# Editing a nanobody against Cas2

The target is the CRISPR-associated endoribonuclease Cas2 from Peptoniphilus.

Target sequence: MQKDFLIKAKEDIFYEEKHLILIIYDIVDNKRRNKFFKLLSGYMISVQKSCFESHLTESEFEKLAYRIPFYIDKEEDNVRCYKLSAHGKVYNFGSEKNDAIEDIVIF

Starting nanobody, numbered sequentially along its chain: QVQLQESGGGLVQAGGSLRLSCVASGRTDGNYLTVWFRQAPGKERKFVAAILGSRLYYAESVKGRFTISRDNAKNTVHLQMNSLKPEDTAVYYCHSVHVRTLRAYWGKGTQVTVSS

Folding the sequences together gives this model.
Amino acid sequence: MQKDFLIKAKEDIFYEEKHLILIIYDIVDNKRRNKFFKLLSGYMISVQKSCFESHLTESEFEKLAYRIPFYIDKEEDNVRCYKLSAHGKVYNFGSEKNDAIEDIVIF
Amino acid sequence: QVQLQESGGGLVQAGGSLRLSCVASGRTDGNYLTVWFRQAPGKERKFVAAILGSRLYYAESVKGRFTISRDNAKNTVHLQMNSLKPEDTAVYYCHSVHVRTLRAYWGKGTQVTVSS
Repeated sequence: MQKDFLIKAKEDIFYEEKHLILIIYDIVDNKRRNKFFKLLSGYMISVQKSCFESHLTESEFEKLAYRIPFYIDKEEDNVRCYKLSAHGKVYNFGSEKNDAIEDIVIF
Repeated sequence: QVQLQESGGGLVQAGGSLRLSCVASGRTDGNYLTVWFRQAPGKERKFVAAILGSRLYYAESVKGRFTISRDNAKNTVHLQMNSLKPEDTAVYYCHSVHVRTLRAYWGKGTQVTVSS
């Protein structure tokens, strides 16, 4: 019988790595925007109008990212999350076509 | 409409320096978040540095070696890269987003190669 539970307990105490998260958004409806502002305020700090910053663990960011689609109208709203860790990820929620300028940006 | 053009890449020996520029043209009024990403062949794109107003952000792997800055008069964001290492070899992409409208733009990328 292995004595792995003590080793597992040490690993479970291991702190989670934090990521720099920047969220910017354009939410059309005032009531939805106010609710979204309150959602983000539970995780992040407003740094300017419609812009939030925080250092979040992977778990915290995943919880927030899961909730975002429930606070927006995917046809007219847009939320852009920048997960700025070593692997720099960009997450878009809502109407991506409203913000696309295809002729200007080439990947 | 905004167009982004990167420049300043090239071949440099380890320990050397390069200065990347991202020049924005077109309608460039307003506040922008500008981010430098890099991507080595076969690897995921990685965050390097970002600037939003007076706020500067750096990946841990580049802190102390790279400096991001903005020249508003020239609509240009710079990435000064010092003490370059072979692991800094990648295509460097400029990404800019208008914080109010969320219109987003990408440059075509500029190659940085650091040799031993």

All structures and binding effects here are computed predictions, not experimental measurements.

## R55I/Y105R

The binder's R55, in CDR2, lies against target V47 and forms a salt bridge with target E53, while Y105 in CDR3 has no lasting contact. What happens with isoleucine and arginine in their places?

The pair is predicted to be tolerated, without clear gain, so the starting design remains the reference, the best so far on which each step builds. I55 still meets target V47, and R105 grazes target D99. The salt bridge appears dispensable.

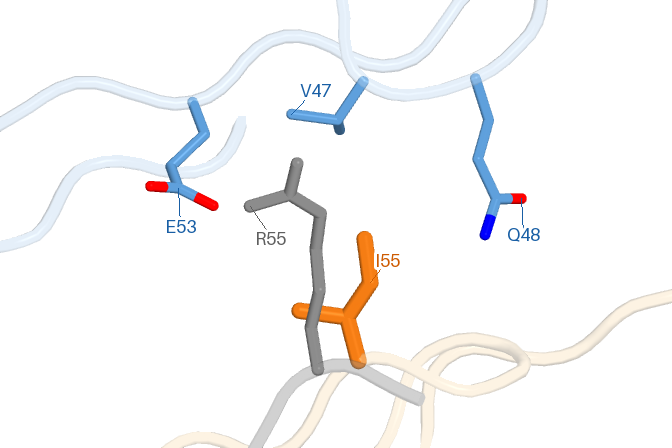
R55I near target V47, Q48 and E53, with the old side chain gray, the new one orange and target residues blue. Throughout, dashed lines are the polar contacts of just the one model drawn; a bond that most other predictions lack is treated as absent in the text.

## H95L/Y105W

In CDR3, H95 both rests against and hydrogen-bonds to target Y82. Can leucine replace it while the unengaged Y105 becomes tryptophan?

This step is predicted to be severely damaging and is discarded. No reliable binding arrangement emerges. Leucine cannot make histidine's hydrogen bond, a plausible cause, though the tryptophan may contribute.

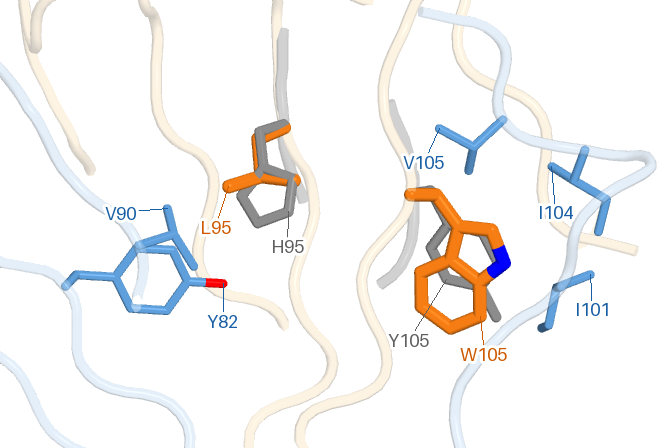
H95L/Y105W overlaid on the reference pose, near target Y82, V90 and I101.

## R55E/L102D

L102 in CDR3 nestles among target I24, Y25, D26, N78, V79 and R80, and binder R55 pairs with target E53. What if both binder residues become acidic?

The edits are predicted to destabilize the complex greatly, and the reference stands. The variant's placement is uncertain, but the new acids could repel target D26 and E53, and burying aspartate is generally costly.

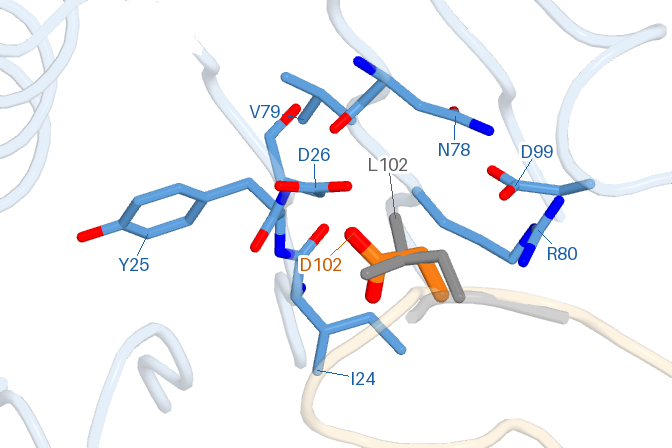
L102D overlaid on the reference pose, near target I24, D26 and R80.

## A104S

A104 in CDR3 only brushes target R80 and D99. Does adding a hydroxyl matter?

Serine is predicted to stabilize the complex, and A104S enters the reference. It hydrogen-bonds to target R80 and N98, probably because the hydroxyl reaches these polar partners with little added bulk.

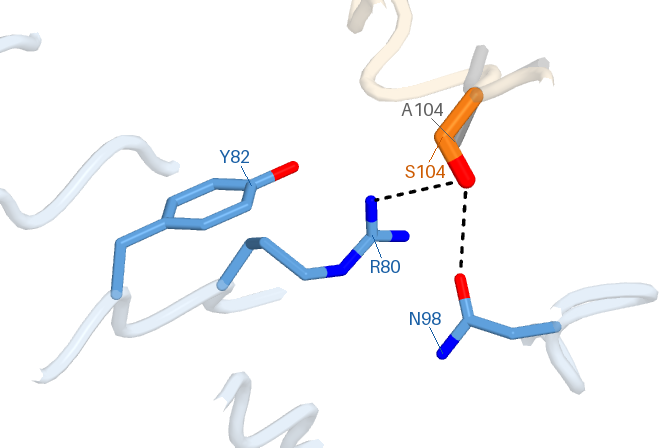
A104S beside target R80, Y82 and N98.

## N31E/V97L

N31 in CDR1 hydrogen-bonds to target Q48, and V97 in CDR3 touches target Y82. How do two longer side chains fare?

Together they are predicted to be advantageous, and both are carried forward. E31 keeps the hydrogen bond, while L97 spans target I24, R80 and Y82. Binder V35 gains contact with target Y82, although binder L33 and V99 loosen from target I24, and binder F37 from target L84. Leucine may fill the space better, but neither edit is tested alone.

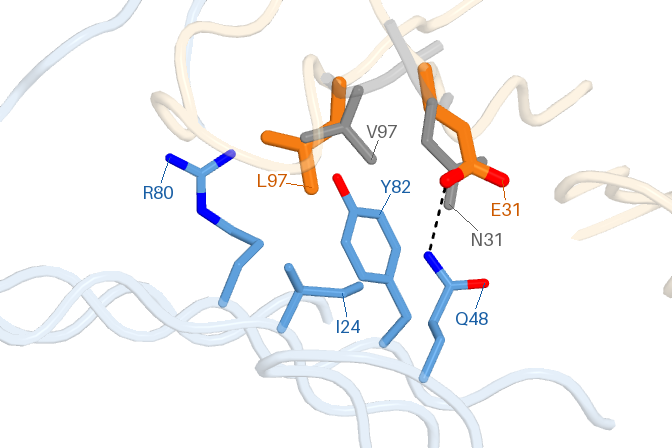
N31E/V97L with target I24, Q48, R80 and Y82.

## L102Q/R103E

In CDR3, L102 sits against target I24, V79 and their neighbours, its backbone bonded to target R80. R103 skims target K97 and N98. Would glutamine and glutamate suit these sites?

The combination is predicted to be highly damaging and is dropped. With no dependable pose, the cause is an inference: glutamine could keep the backbone bond, but is a poor substitute for leucine's nonpolar surface.

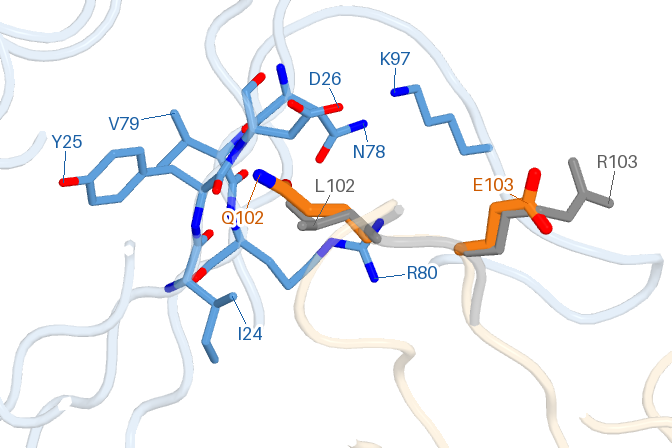
L102Q/R103E overlaid on the reference pose, near target I24, V79, R80 and K97.

## H95L/S104E

Within CDR3, H95 hydrogen-bonds to target Y82, and S104 to target R80 and N98. What follows from leucine at the first site and glutamate at the second?

Strong destabilization is predicted, so neither is kept. The binder cannot be placed reliably. Both steps containing H95L fare badly, casting suspicion on it, though glutamate may also be too large for serine's niche.

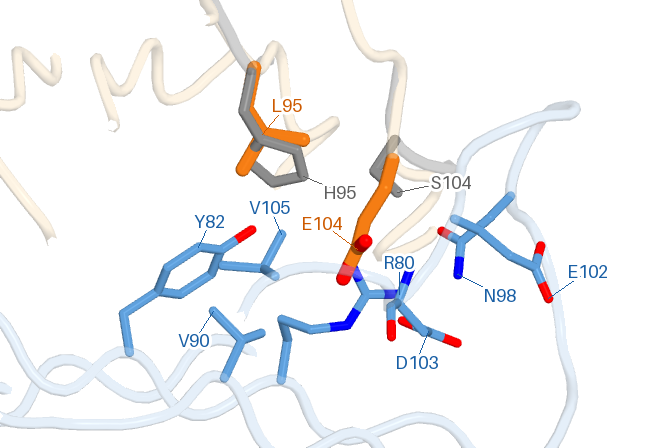
H95L/S104E overlaid on the reference pose, near target R80, Y82 and N98.

## L33K/L52D

L33 in CDR1 contacts target L22 and Y82, and L52 in CDR2 leans on target Q48. Can these positions carry charges?

The pair is predicted to be very damaging, leaving the reference unchanged. No trustworthy contacts can be read, but lysine's charge seems ill suited to a leucine and an aromatic ring. Aspartate's share is unknown.

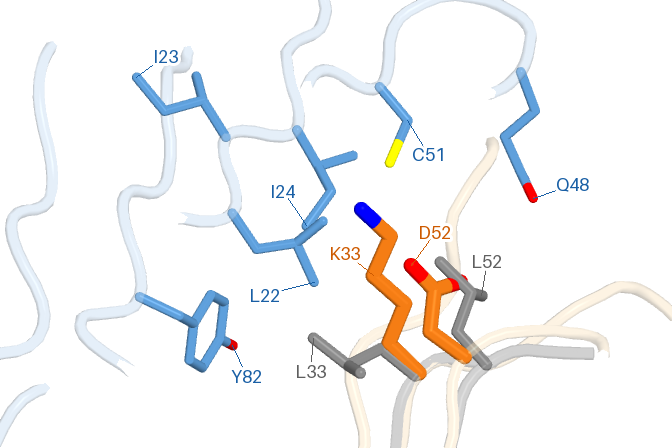
L33K/L52D overlaid on the reference pose, near target L22, Q48 and Y82.

## V99I

V99 in CDR3 lightly touches target I24 and Q48. What does one extra carbon do?

Isoleucine is predicted to be tolerated but about neutral, so valine stays. I99 settles against target I24, and binder R100 hydrogen-bonds to the backbone of target K49. These added contacts do not explain the lack of gain.

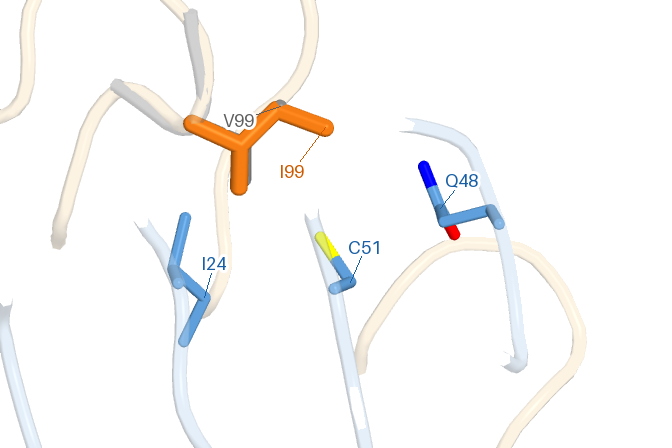
V99I beside target I24, Q48 and C51.

## H95F/R103G

CDR3's H95 bonds to target Y82, while R103 just reaches target K97 and N98. Can phenylalanine and glycine stand in?

This step is predicted to destabilize the complex sharply and is set aside, with no convincing pose. A ring without hydrogen-bonding atoms may be insufficient at position 95, or glycine may make the loop too flexible.

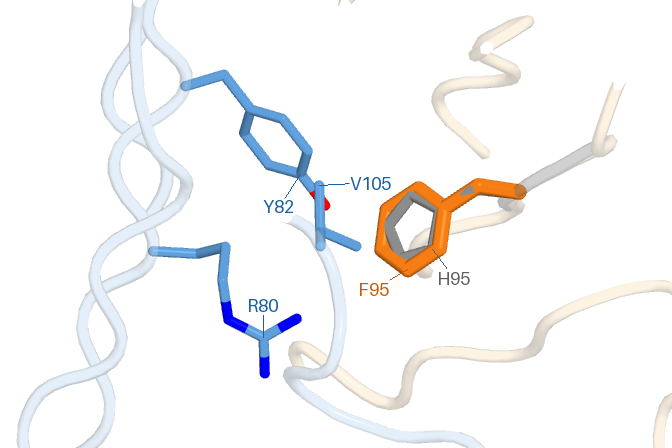
H95F overlaid on the reference pose, near target R80, Y82 and V105.

## L33W/Y57L

L33 in CDR1 meets target L22 and Y82. Y57 in CDR2 lies against target L20 and E53, hydrogen-bonding to the latter. What if the first gains an aromatic side chain and the second loses one?

Heavy damage to binding is predicted, and both edits are rejected. The geometry is unresolved, but tryptophan could crowd its neighbours, and leucine cannot hydrogen-bond to target E53.

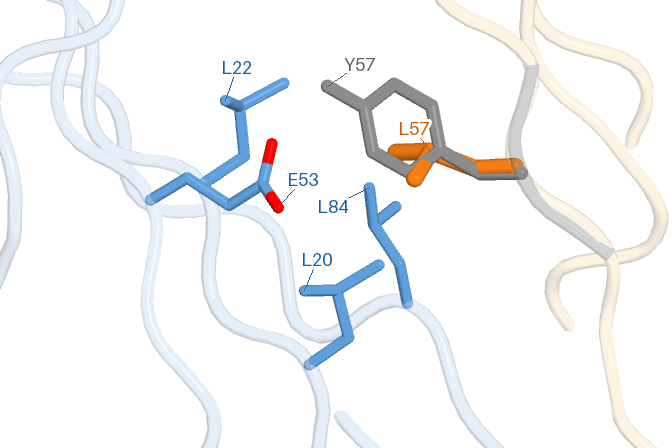
Y57L overlaid on the reference pose, near target L20, L22, E53 and L84.

## R103Q/S104T

In CDR3, R103 grazes target K97 and N98, and S104 bonds to target R80 and N98. Are glutamine and threonine equivalent to them?

The pair is predicted to be damaging, though less drastically, and is not adopted. Q103 hydrogen-bonds to target E96 and binder L102 gains contact with target R80, but T104 only brushes target R80, Y82 and D99. Losing serine's bonds, perhaps through threonine's extra methyl, may outweigh the gains.

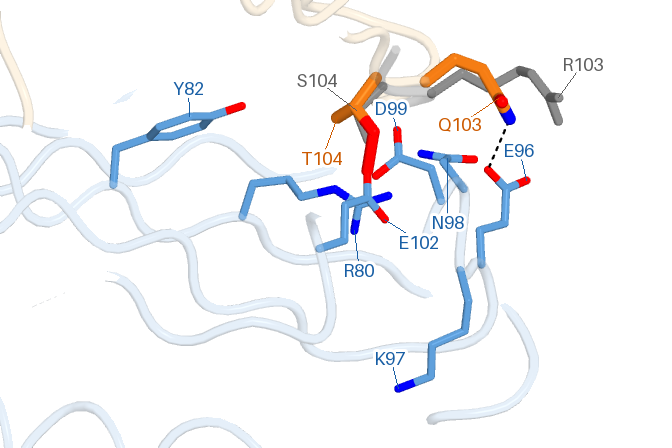
R103Q/S104T among target R80, Y82, E96, K97 and N98.

## Y57H

Y57 in CDR2 touches target L20 and hydrogen-bonds to target E53. Can another polar ring do that job?

Histidine alone is predicted to destabilize the complex greatly, so tyrosine remains. No credible pose results. The shorter histidine probably cannot match tyrosine's reach or nonpolar surface.

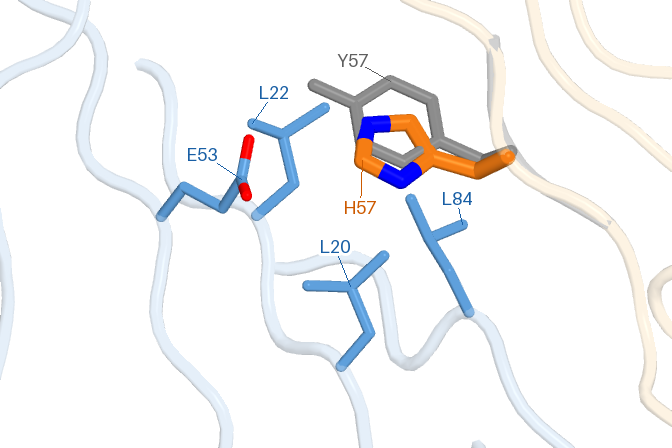
Y57H overlaid on the reference pose, near target L20, L22, E53 and L84.

## L33S/V35L

CDR1's L33 and V35 both touch target Y82, and L33 also meets target L22. What comes of shrinking one and enlarging the other?

The exchange is predicted to be severely damaging and goes no further. Its binding mode is unclear. Serine may leave a gap, while leucine at 35 may crowd target Y82.

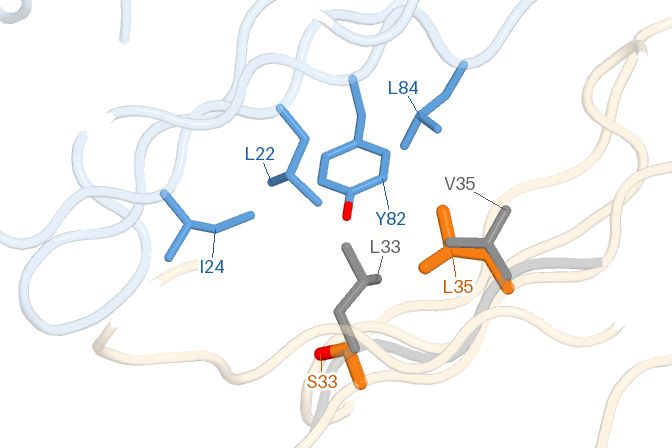
L33S/V35L overlaid on the reference pose, near target L22, I24, Y82 and L84.

## V35S/R55K

V35 in CDR1 rests on target Y82, and R55 in CDR2 on target V47. How do serine and lysine compare?

Major destabilization is predicted, and the reference holds. The binder finds no well-defined position. Since position 55 accepts isoleucine in an earlier pair, losing valine's nonpolar contact seems the likelier cause, although neither edit is isolated.

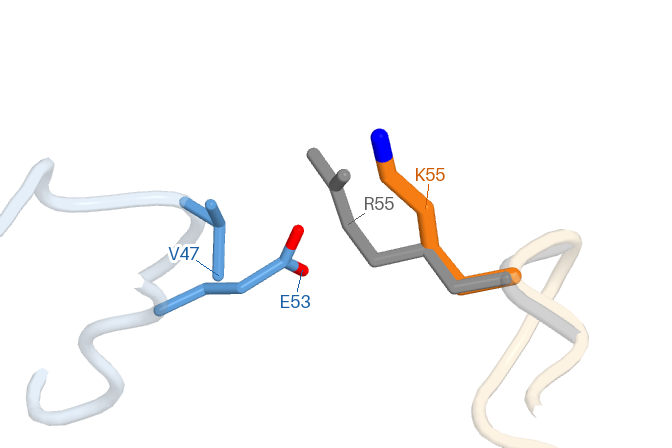
R55K overlaid on the reference pose, near target V47 and E53.

## H98N/R103Y

In CDR3, H98 has no persistent target contact, and R103 only skims target K97 and N98. What do asparagine and tyrosine bring?

They are predicted to stabilize the complex, and both join the reference. Binder N98 remains unengaged, Y103 lies against target K97, and binder T101 gains a backbone hydrogen bond to that lysine. The ring may steady the loop, though H98N could help indirectly.

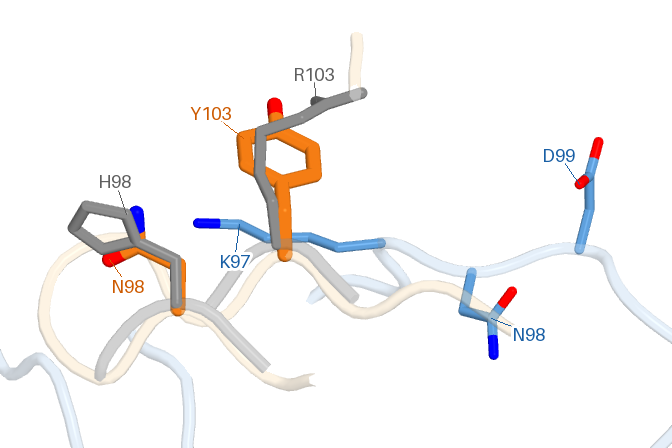
H98N/R103Y with target K97, N98 and D99.

## What the predictions favor

The best design overall carries N31E/V97L/H98N/R103Y/A104S and is predicted to form a much more stable complex than the start, with a confidently modelled interface.

Its sequence: QVQLQESGGGLVQAGGSLRLSCVASGRTDGEYLTVWFRQAPGKERKFVAAILGSRLYYAESVKGRFTISRDNAKNTVHLQMNSLKPEDTAVYYCHSLNVRTLYSYWGKGTQVTVSS

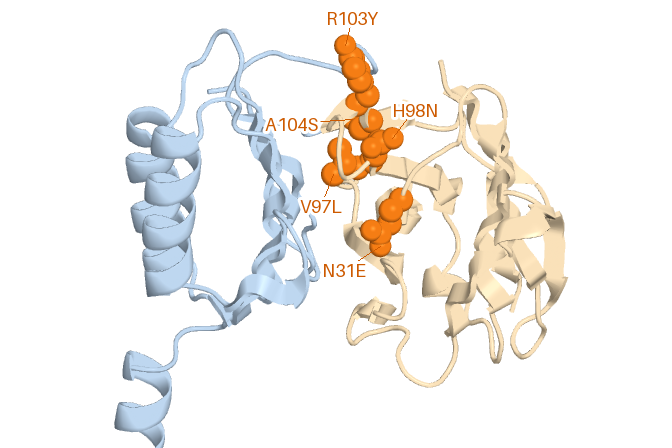
The whole final complex, with Cas2 pale blue, the nanobody pale orange and side chains that differ from the start as orange spheres.

The predictions favor a binder that covers the target's strands with moderately sized nonpolar side chains: L33, V35 and L97 around target Y82, and L102 beside target I24 and V79. They also favor well-placed hydrogen bonds, from binder H95 to target Y82, Y57 to target E53, and a small S104 to target R80. Single edits support Y57 and S104 directly, while the other preferences rest on pairs.

Binder positions 55, 99 and 105 appear more forgiving, and E31 and Y103 each belong to a favorable pair. The predictions argue against charged or polar replacements at the nonpolar positions, extra bulk at 33, 35 or 104, and giving up the hydrogen-bonding rings of H95 and Y57.